# Fitting a minibinder to a halobacterial acetyltransferase

The surface this binder covers, on a GNAT family acetyltransferase from Halobacteria, combines a hydrophobic pocket, exposed strand edges and a long loop, with charged side chains around the rim. The 73-residue minibinder lays its N-terminal tail along the strands and into the pocket, while its helices gather around the loop.

Target sequence: MSRSEPYTASDTPIGHISTESPVQFTDRRDRLIRLRTIEGTPPDVDALVGMYADFGATDRAQGIPPIGTDRIREWLTGLTGIHVVAEHGDDPVGHAVLVPIDGGTGEDEDGETNDADADAGTGTSTDAVELAIFVHPDYQGARIGTETLGVLLDHGADSDADEVQLHVERSNDAAVALYRKYGFTAVDTRAIELRMRRSLAAPPTG

Starting binder: MGLKTTSYTAFKKYYGNNSEKIKEYLRDMKEEFGVSEEFLQRYIERYKEAPDVRQGARVAREALKEIARLLAR

Folding the sequences together gives this model.
Amino acid sequence: MSRSEPYTASDTPIGHISTESPVQFTDRRDRLIRLRTIEGTPPDVDALVGMYADFGATDRAQGIPPIGTDRIREWLTGLTGIHVVAEHGDDPVGHAVLVPIDGGTGEDEDGETNDADADAGTGTSTDAVELAIFVHPDYQGARIGTETLGVLLDHGADSDADEVQLHVERSNDAAVALYRKYGFTAVDTRAIELRMRRSLAAPPTG
Amino acid sequence: MGLKTTSYTAFKKYYGNNSEKIKEYLRDMKEEFGVSEEFLQRYIERYKEAPDVRQGARVAREALKEIARLLAR
């Protein structure tokens, strides 16, 4: 007889999500959800392909995931960064990633370079990552995205990255409010989207 | 609602500036979701006119939103 892990993501101190016990919680539909990082091994990718194959048009964001299992696999294989997966049983039901922003191009402005050009500690651009998060359509609205975000940010805080950025539609008031609760602040409000950012030196807040 | 974000970095890493991948995606949308050729050509033309990757990604997102509206009927 196997024994279940704890039921909530906040039951275990943040520093315990690495190797000993997976973060666990019971979602709004009374399903036991486990959260873990993945290494992007072929089995990890194959399992995520299965999740993303269930996505319809409304579950996608600007062509991501692509359509078709081969294209989804190609996309995931090339998607580097810190990955957290939410699982129900053996099935992925949520996926969040911090994707490195290449060469400081996340701002794409030449006029806002850092002047920290020191000798050995050369003045590099801020090391930023971009957040992407997806939840299987049958599991949305059950706090899985919220819990996955918390675990992802905790792992981000242990990384070399300095900040996380995201883009969210201005009309998604609930998501904007939740990201603000997690310490994100708006940086650019000129379009139908908000660009928000957060320092990775701060722990996740509930 | 959900926490869905738009990841321009993930879009760029997969699609880059490769218009052939975007055209393949839009044609797959026709096969998968049954959109008209007129719909497809409209978004292909808008994508080709986009001045940068960020605006190209927005065209793809708008196509998906319109499909979602059509399918929700």

Each round tests a mutation against the parent sequence, the best design up to that point. The structures and binding effects may look convincing, but all are computed rather than measured.

## Round 1: K65R

K65R leaves predicted binding about the same, so the parent sequence stays. In the binder's fourth helix, Lys65 forms a salt bridge with target Glu169. Arginine keeps both the positive charge and the bridge.

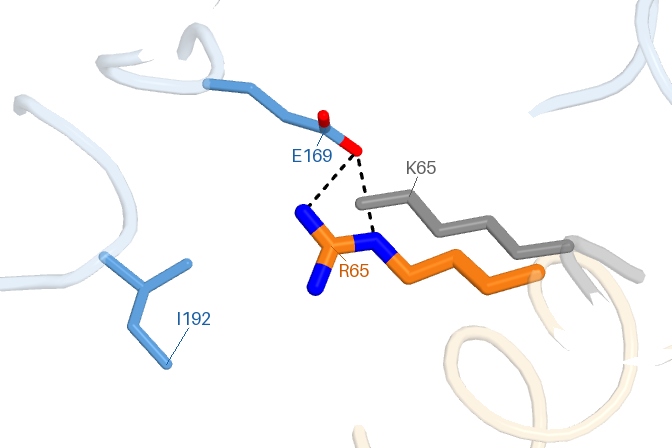
K65R beside target Glu169 and Ile192, with the old side chain in gray, the new one in orange and target residues in blue. Here and below, any dashes link polar atoms that lie close in one sampled model; the text counts only contacts that most of the models share.

## Round 2: K4R

The predicted effect of K4R is neutral, and it is not kept. Lys4, in the binder's tail, rests against target Ala61 and hydrogen bonds to the backbones of target Thr58 and Arg60. Arginine reproduces all but the Arg60 bond, so its extra donor groups apparently add nothing.

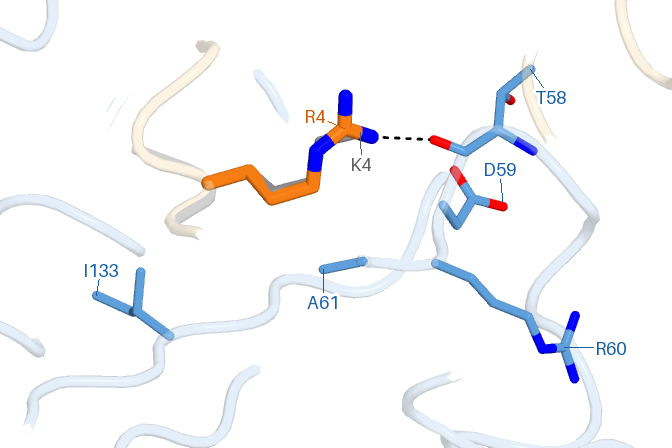
K4R with target Thr58, Asp59, Arg60 and Ala61.

## Round 3: Y15S

With Y15S, predicted binding is weaker, and the mutation is dropped. Tyr15, in the binder's first helix, lies against target Gly63 and Ile64 and hydrogen bonds to the Gly63 backbone. Serine is probably too short to do either, but the variant cannot be placed reliably on the target, so its contacts are unknown.

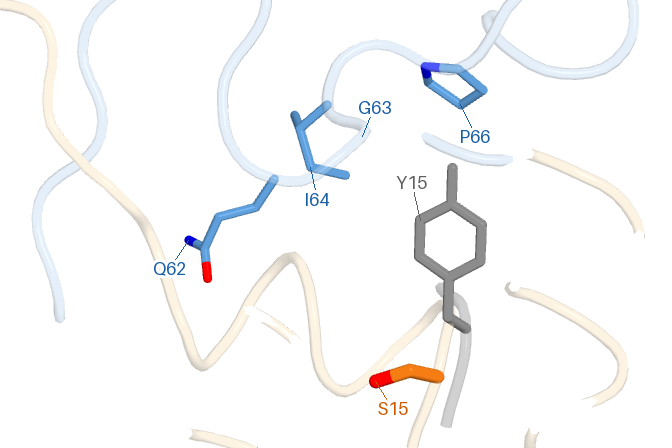
Y15S with target Gln62, Gly63, Ile64 and Pro66.

## Round 4: L3I

L3I is level with the parent sequence by the score and is set aside. The tail's Leu3 sits in the target pocket formed by Ile133, Gly145, Thr146, Ala175, Leu178 and Tyr179. Isoleucine no longer presses against Thr146 or Tyr179, though its backbone still bonds to the latter. The pocket seems to tolerate either hydrophobic shape.

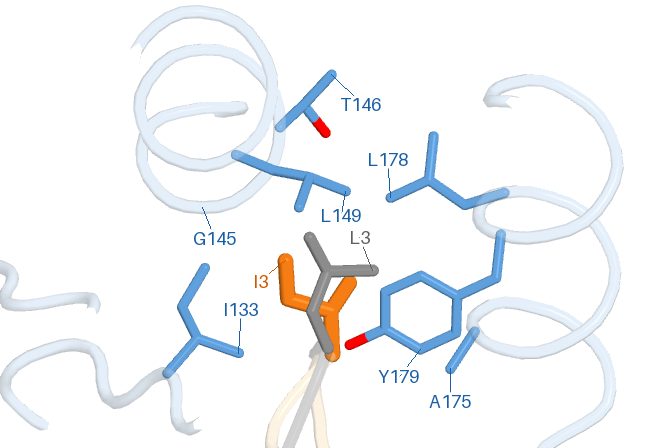
L3I among target Ile133, Thr146, Ala175, Leu178 and Tyr179.

## Round 5: G2Q

G2Q makes little difference to predicted binding and is not adopted. Glutamine preserves the tail's backbone hydrogen bond to target Asn172 and reaches target Gln140. Among other shifts, binder Leu3 loses its backbone bond to target Tyr179, so gains and losses may cancel.

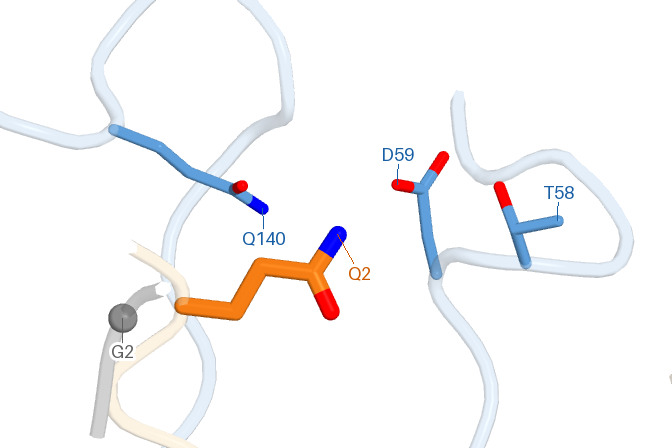
G2Q with target Thr58, Asp59 and Gln140.

## Round 6: T6P

For T6P, the predicted effect is neutral, and threonine stays. The tail's Thr6 touches target Gln62, hydrogen bonds to target Glu193 and pairs backbone to backbone with target His167. Proline, lacking a hydroxyl and an amide hydrogen, loses both bonds and leans on target Ala61 and Gln62. A new backbone bond between binder Leu3 and target Val135 may compensate.

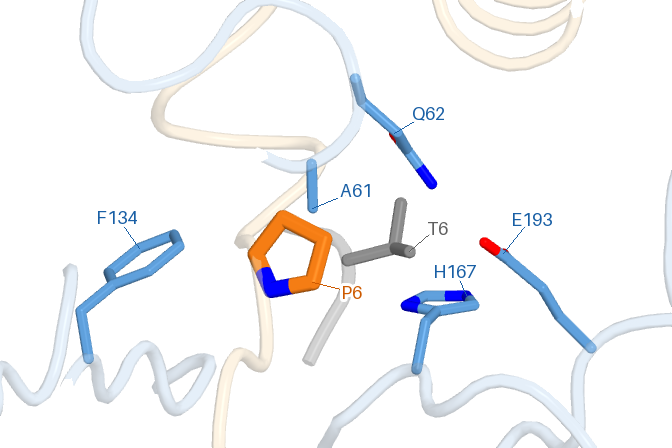
T6P with target Ala61, Gln62, His167 and Glu193.

## Round 7: A10L

A10L makes predicted binding stronger and enters the parent sequence. Ala10, in the binder's first helix, only grazes the target. Leucine extends into a hydrophobic patch made of target Ile64, Val97, Val99, Ala132 and Phe134. Filling this space probably buries enough nonpolar surface to outweigh the hydrogen bonds lost at binder Thr5 and Ser7.

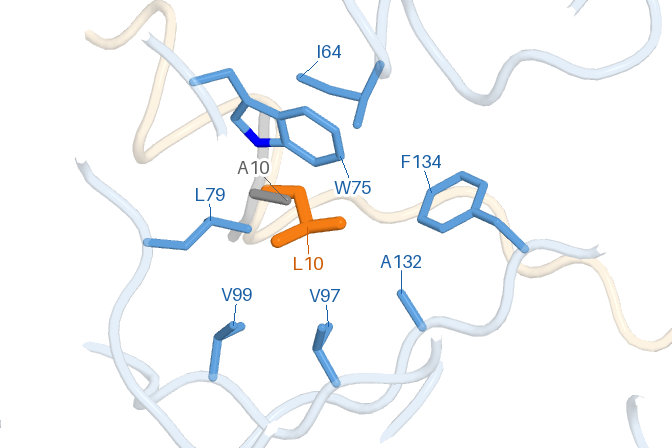
A10L among target Ile64, Val97, Val99, Ala132 and Phe134.

## Round 8: I67L

Predicted binding is essentially unchanged by I67L, which is not kept. Ile67, in the binder's fourth helix, just brushes target Ala57, and leucine finds no lasting contact. Binder Leu71 meets that alanine instead, suggesting a minor reshuffle at the edge of the interface.

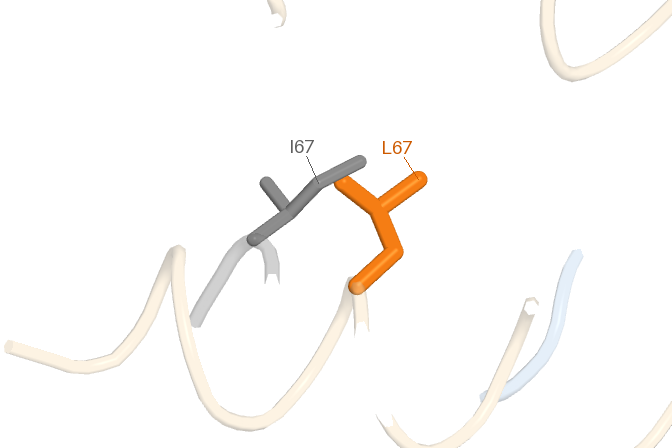
I67L, with the old binder overlaid on the new pose and no target residue near enough to draw.

## Round 9: K65H

K65H roughly ties with the parent sequence by the score, so lysine remains. Histidine trades the salt bridge to target Glu169 for a hydrogen bond to target Gln62 and contact with target Ile192. That bridge therefore looks replaceable.

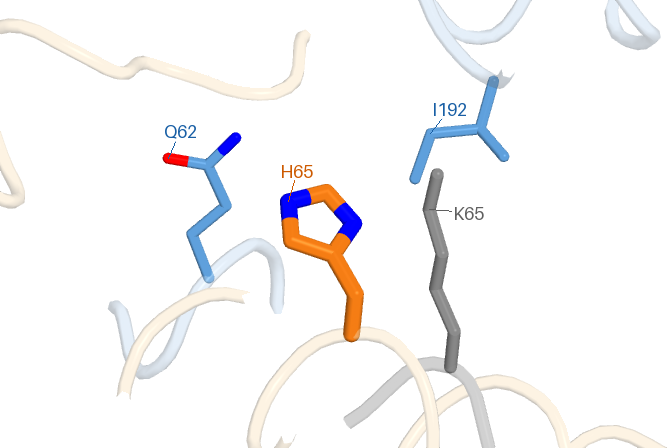
K65H with target Gln62 and Ile192, the old binder overlaid on the new pose.

## Round 10: R54Y

The predicted effect of R54Y is positive, and it joins A10L in the parent sequence. Arg54, in the binder's fourth helix, forms a salt bridge with target Asp108, whereas tyrosine has no consistent partner. Its own contacts thus do not explain the gain. The benefit may be indirect, since binder Tyr8 now nestles against and hydrogen bonds to target Glu193, and binder Ala57 meets target Gln62.

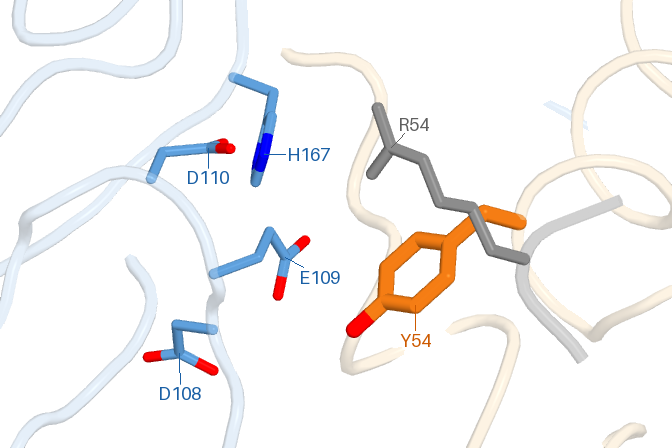
R54Y with target Asp108, Glu109, Asp110 and His167.

## Round 11: R58Q

R58Q is inferior by the score and is discarded. Arg58, in the binder's fourth helix, makes a salt bridge with target Glu193. The shorter, uncharged glutamine hardly reaches that residue or target Gln62, so the lost charge pair is the likely cost.

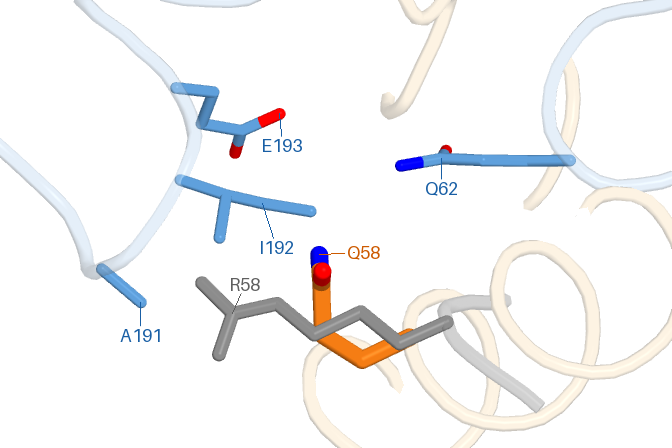
R58Q with target Gln62, Ala191, Ile192 and Glu193.

## Round 12: A68Q

Predicted binding is weaker with A68Q, so alanine stays. Near the end of the binder's fourth helix, Ala68 only skims target Thr58. Glutamine lies against target Ala57 and Thr58 and hydrogen bonds to the former's backbone. These added contacts do not account for the decline, though confining a flexible polar side chain may carry a cost.

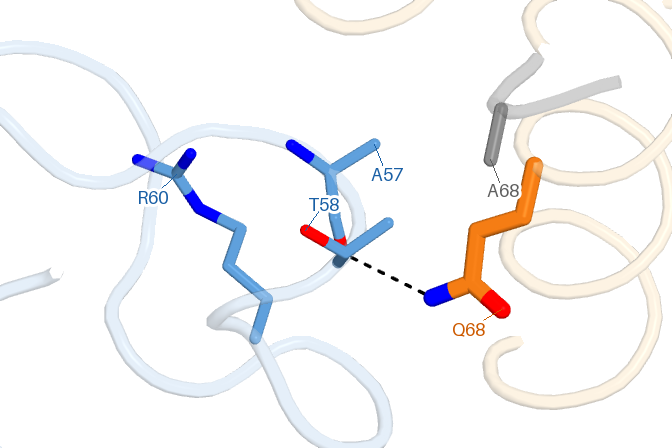
A68Q with target Ala57, Thr58 and Arg60.

## Round 13: T5W

T5W has a strongly negative predicted effect and is rejected. The tail's Thr5 sits against target Tyr179, while tryptophan contacts target Ala132 and Ile133. Binder Leu3 then loses its own contact with Ile133 and its backbone bond to Tyr179. The bulky ring seems to crowd the tail and disturb its seat in the pocket.

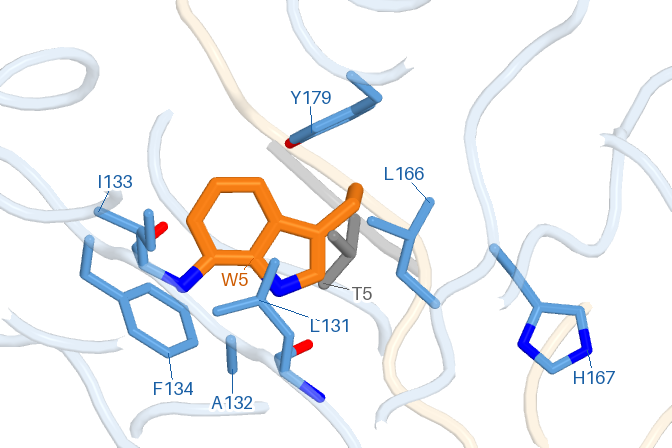
T5W among target Leu131, Ala132, Ile133, Leu166 and Tyr179.

## Round 14: I67L

Tried on a parent sequence that now includes R54Y, I67L is inferior by the score and is dropped. Leucine settles against target Ala57, which isoleucine scarcely reaches, while distant binder Thr6 loses a backbone bond to target Gln62. The local contacts offer no clear cause. Since the same swap is neutral in round 8, its effect may depend on the surrounding sequence.

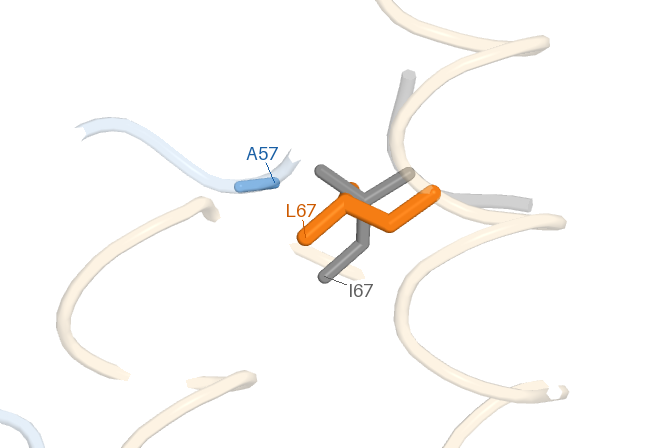
I67L beside target Ala57.

## Round 15: L71R

L71R has no appreciable predicted effect and is left out. Neither leucine nor arginine holds a contact with the target from this spot near the binder's C terminus, which probably explains why adding a charge matters so little.

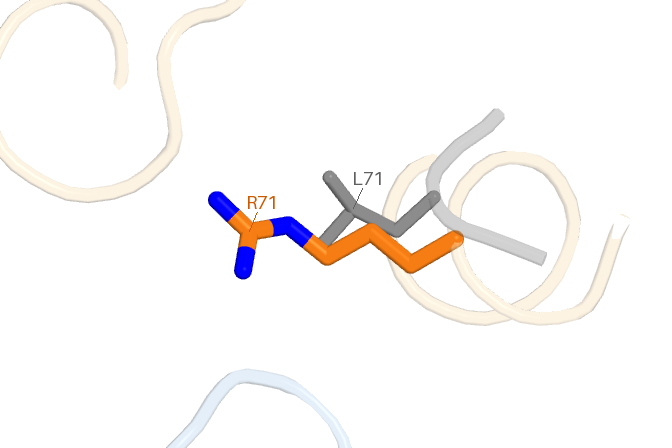
L71R, with no target residue close enough to show.

## Round 16: L64E

With L64E, predicted binding is much stronger, and the mutation is kept. Leu64, in the binder's fourth helix, rests on target Ala57, Arg60 and Gln62. Glutamate gives up the alanine contact, retains the others and hydrogen bonds to the backbones of target Gln62 and Gly63.

A carboxylate can accept hydrogen bonds from a loop's exposed amide groups, as leucine cannot, and this likely drives the gain. Binder Ser7 also regains a backbone bond to target Gln62, and binder Tyr25 reaches target Arg60.

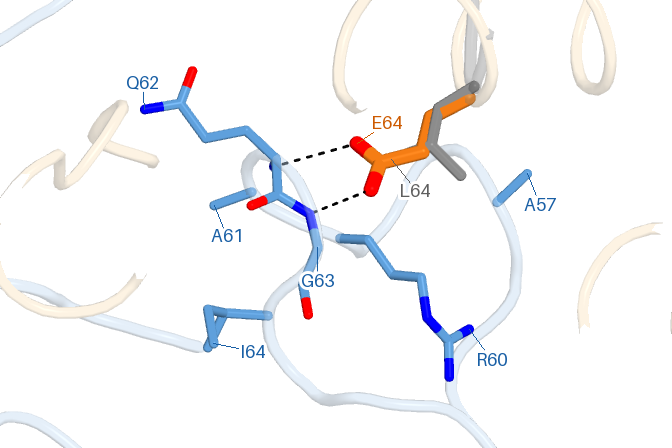
L64E with target Ala57, Arg60, Gln62 and Gly63.

## The resulting design

The best design carries A10L+R54Y+L64E. It is far superior to the start by the score, and its interface is predicted with confidence.

Final binder: MGLKTTSYTLFKKYYGNNSEKIKEYLRDMKEEFGVSEEFLQRYIERYKEAPDVYQGARVAREAEKEIARLLAR

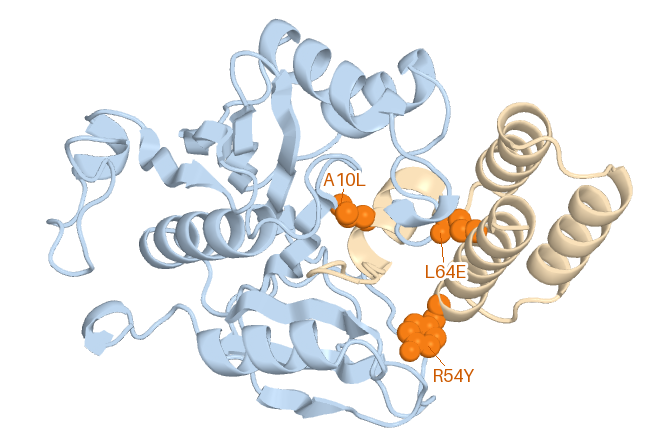
The whole final complex, with the target in pale blue, the binder in pale orange and the A10L+R54Y+L64E side chains as orange spheres.

## What this target wants from a binder

The predictions favor a slim tail that hydrogen bonds along the target's strands, with leucine or isoleucine at binder position 3 filling the pocket. Binder position 10 benefits from leucine, which is large enough to reach the hydrophobic patch around target Val99 and Phe134.

The target's loop calls for partners for its backbone, supplied by glutamate at binder position 64 and tyrosine at 15. Arginine is favored at binder position 58, opposite target Glu193, while position 65 accepts lysine, arginine or histidine. Tyrosine is preferred to arginine at binder position 54, for uncertain reasons, although in the final model it lies against target Glu112 and Thr113.

On the binder, the predictions argue against tryptophan's bulk at position 5, shrinking Tyr15 to serine and neutralizing Arg58. They also give no reward for extra contact from leucine at 67 or glutamine at 68, where the original isoleucine and alanine remain the favored choices.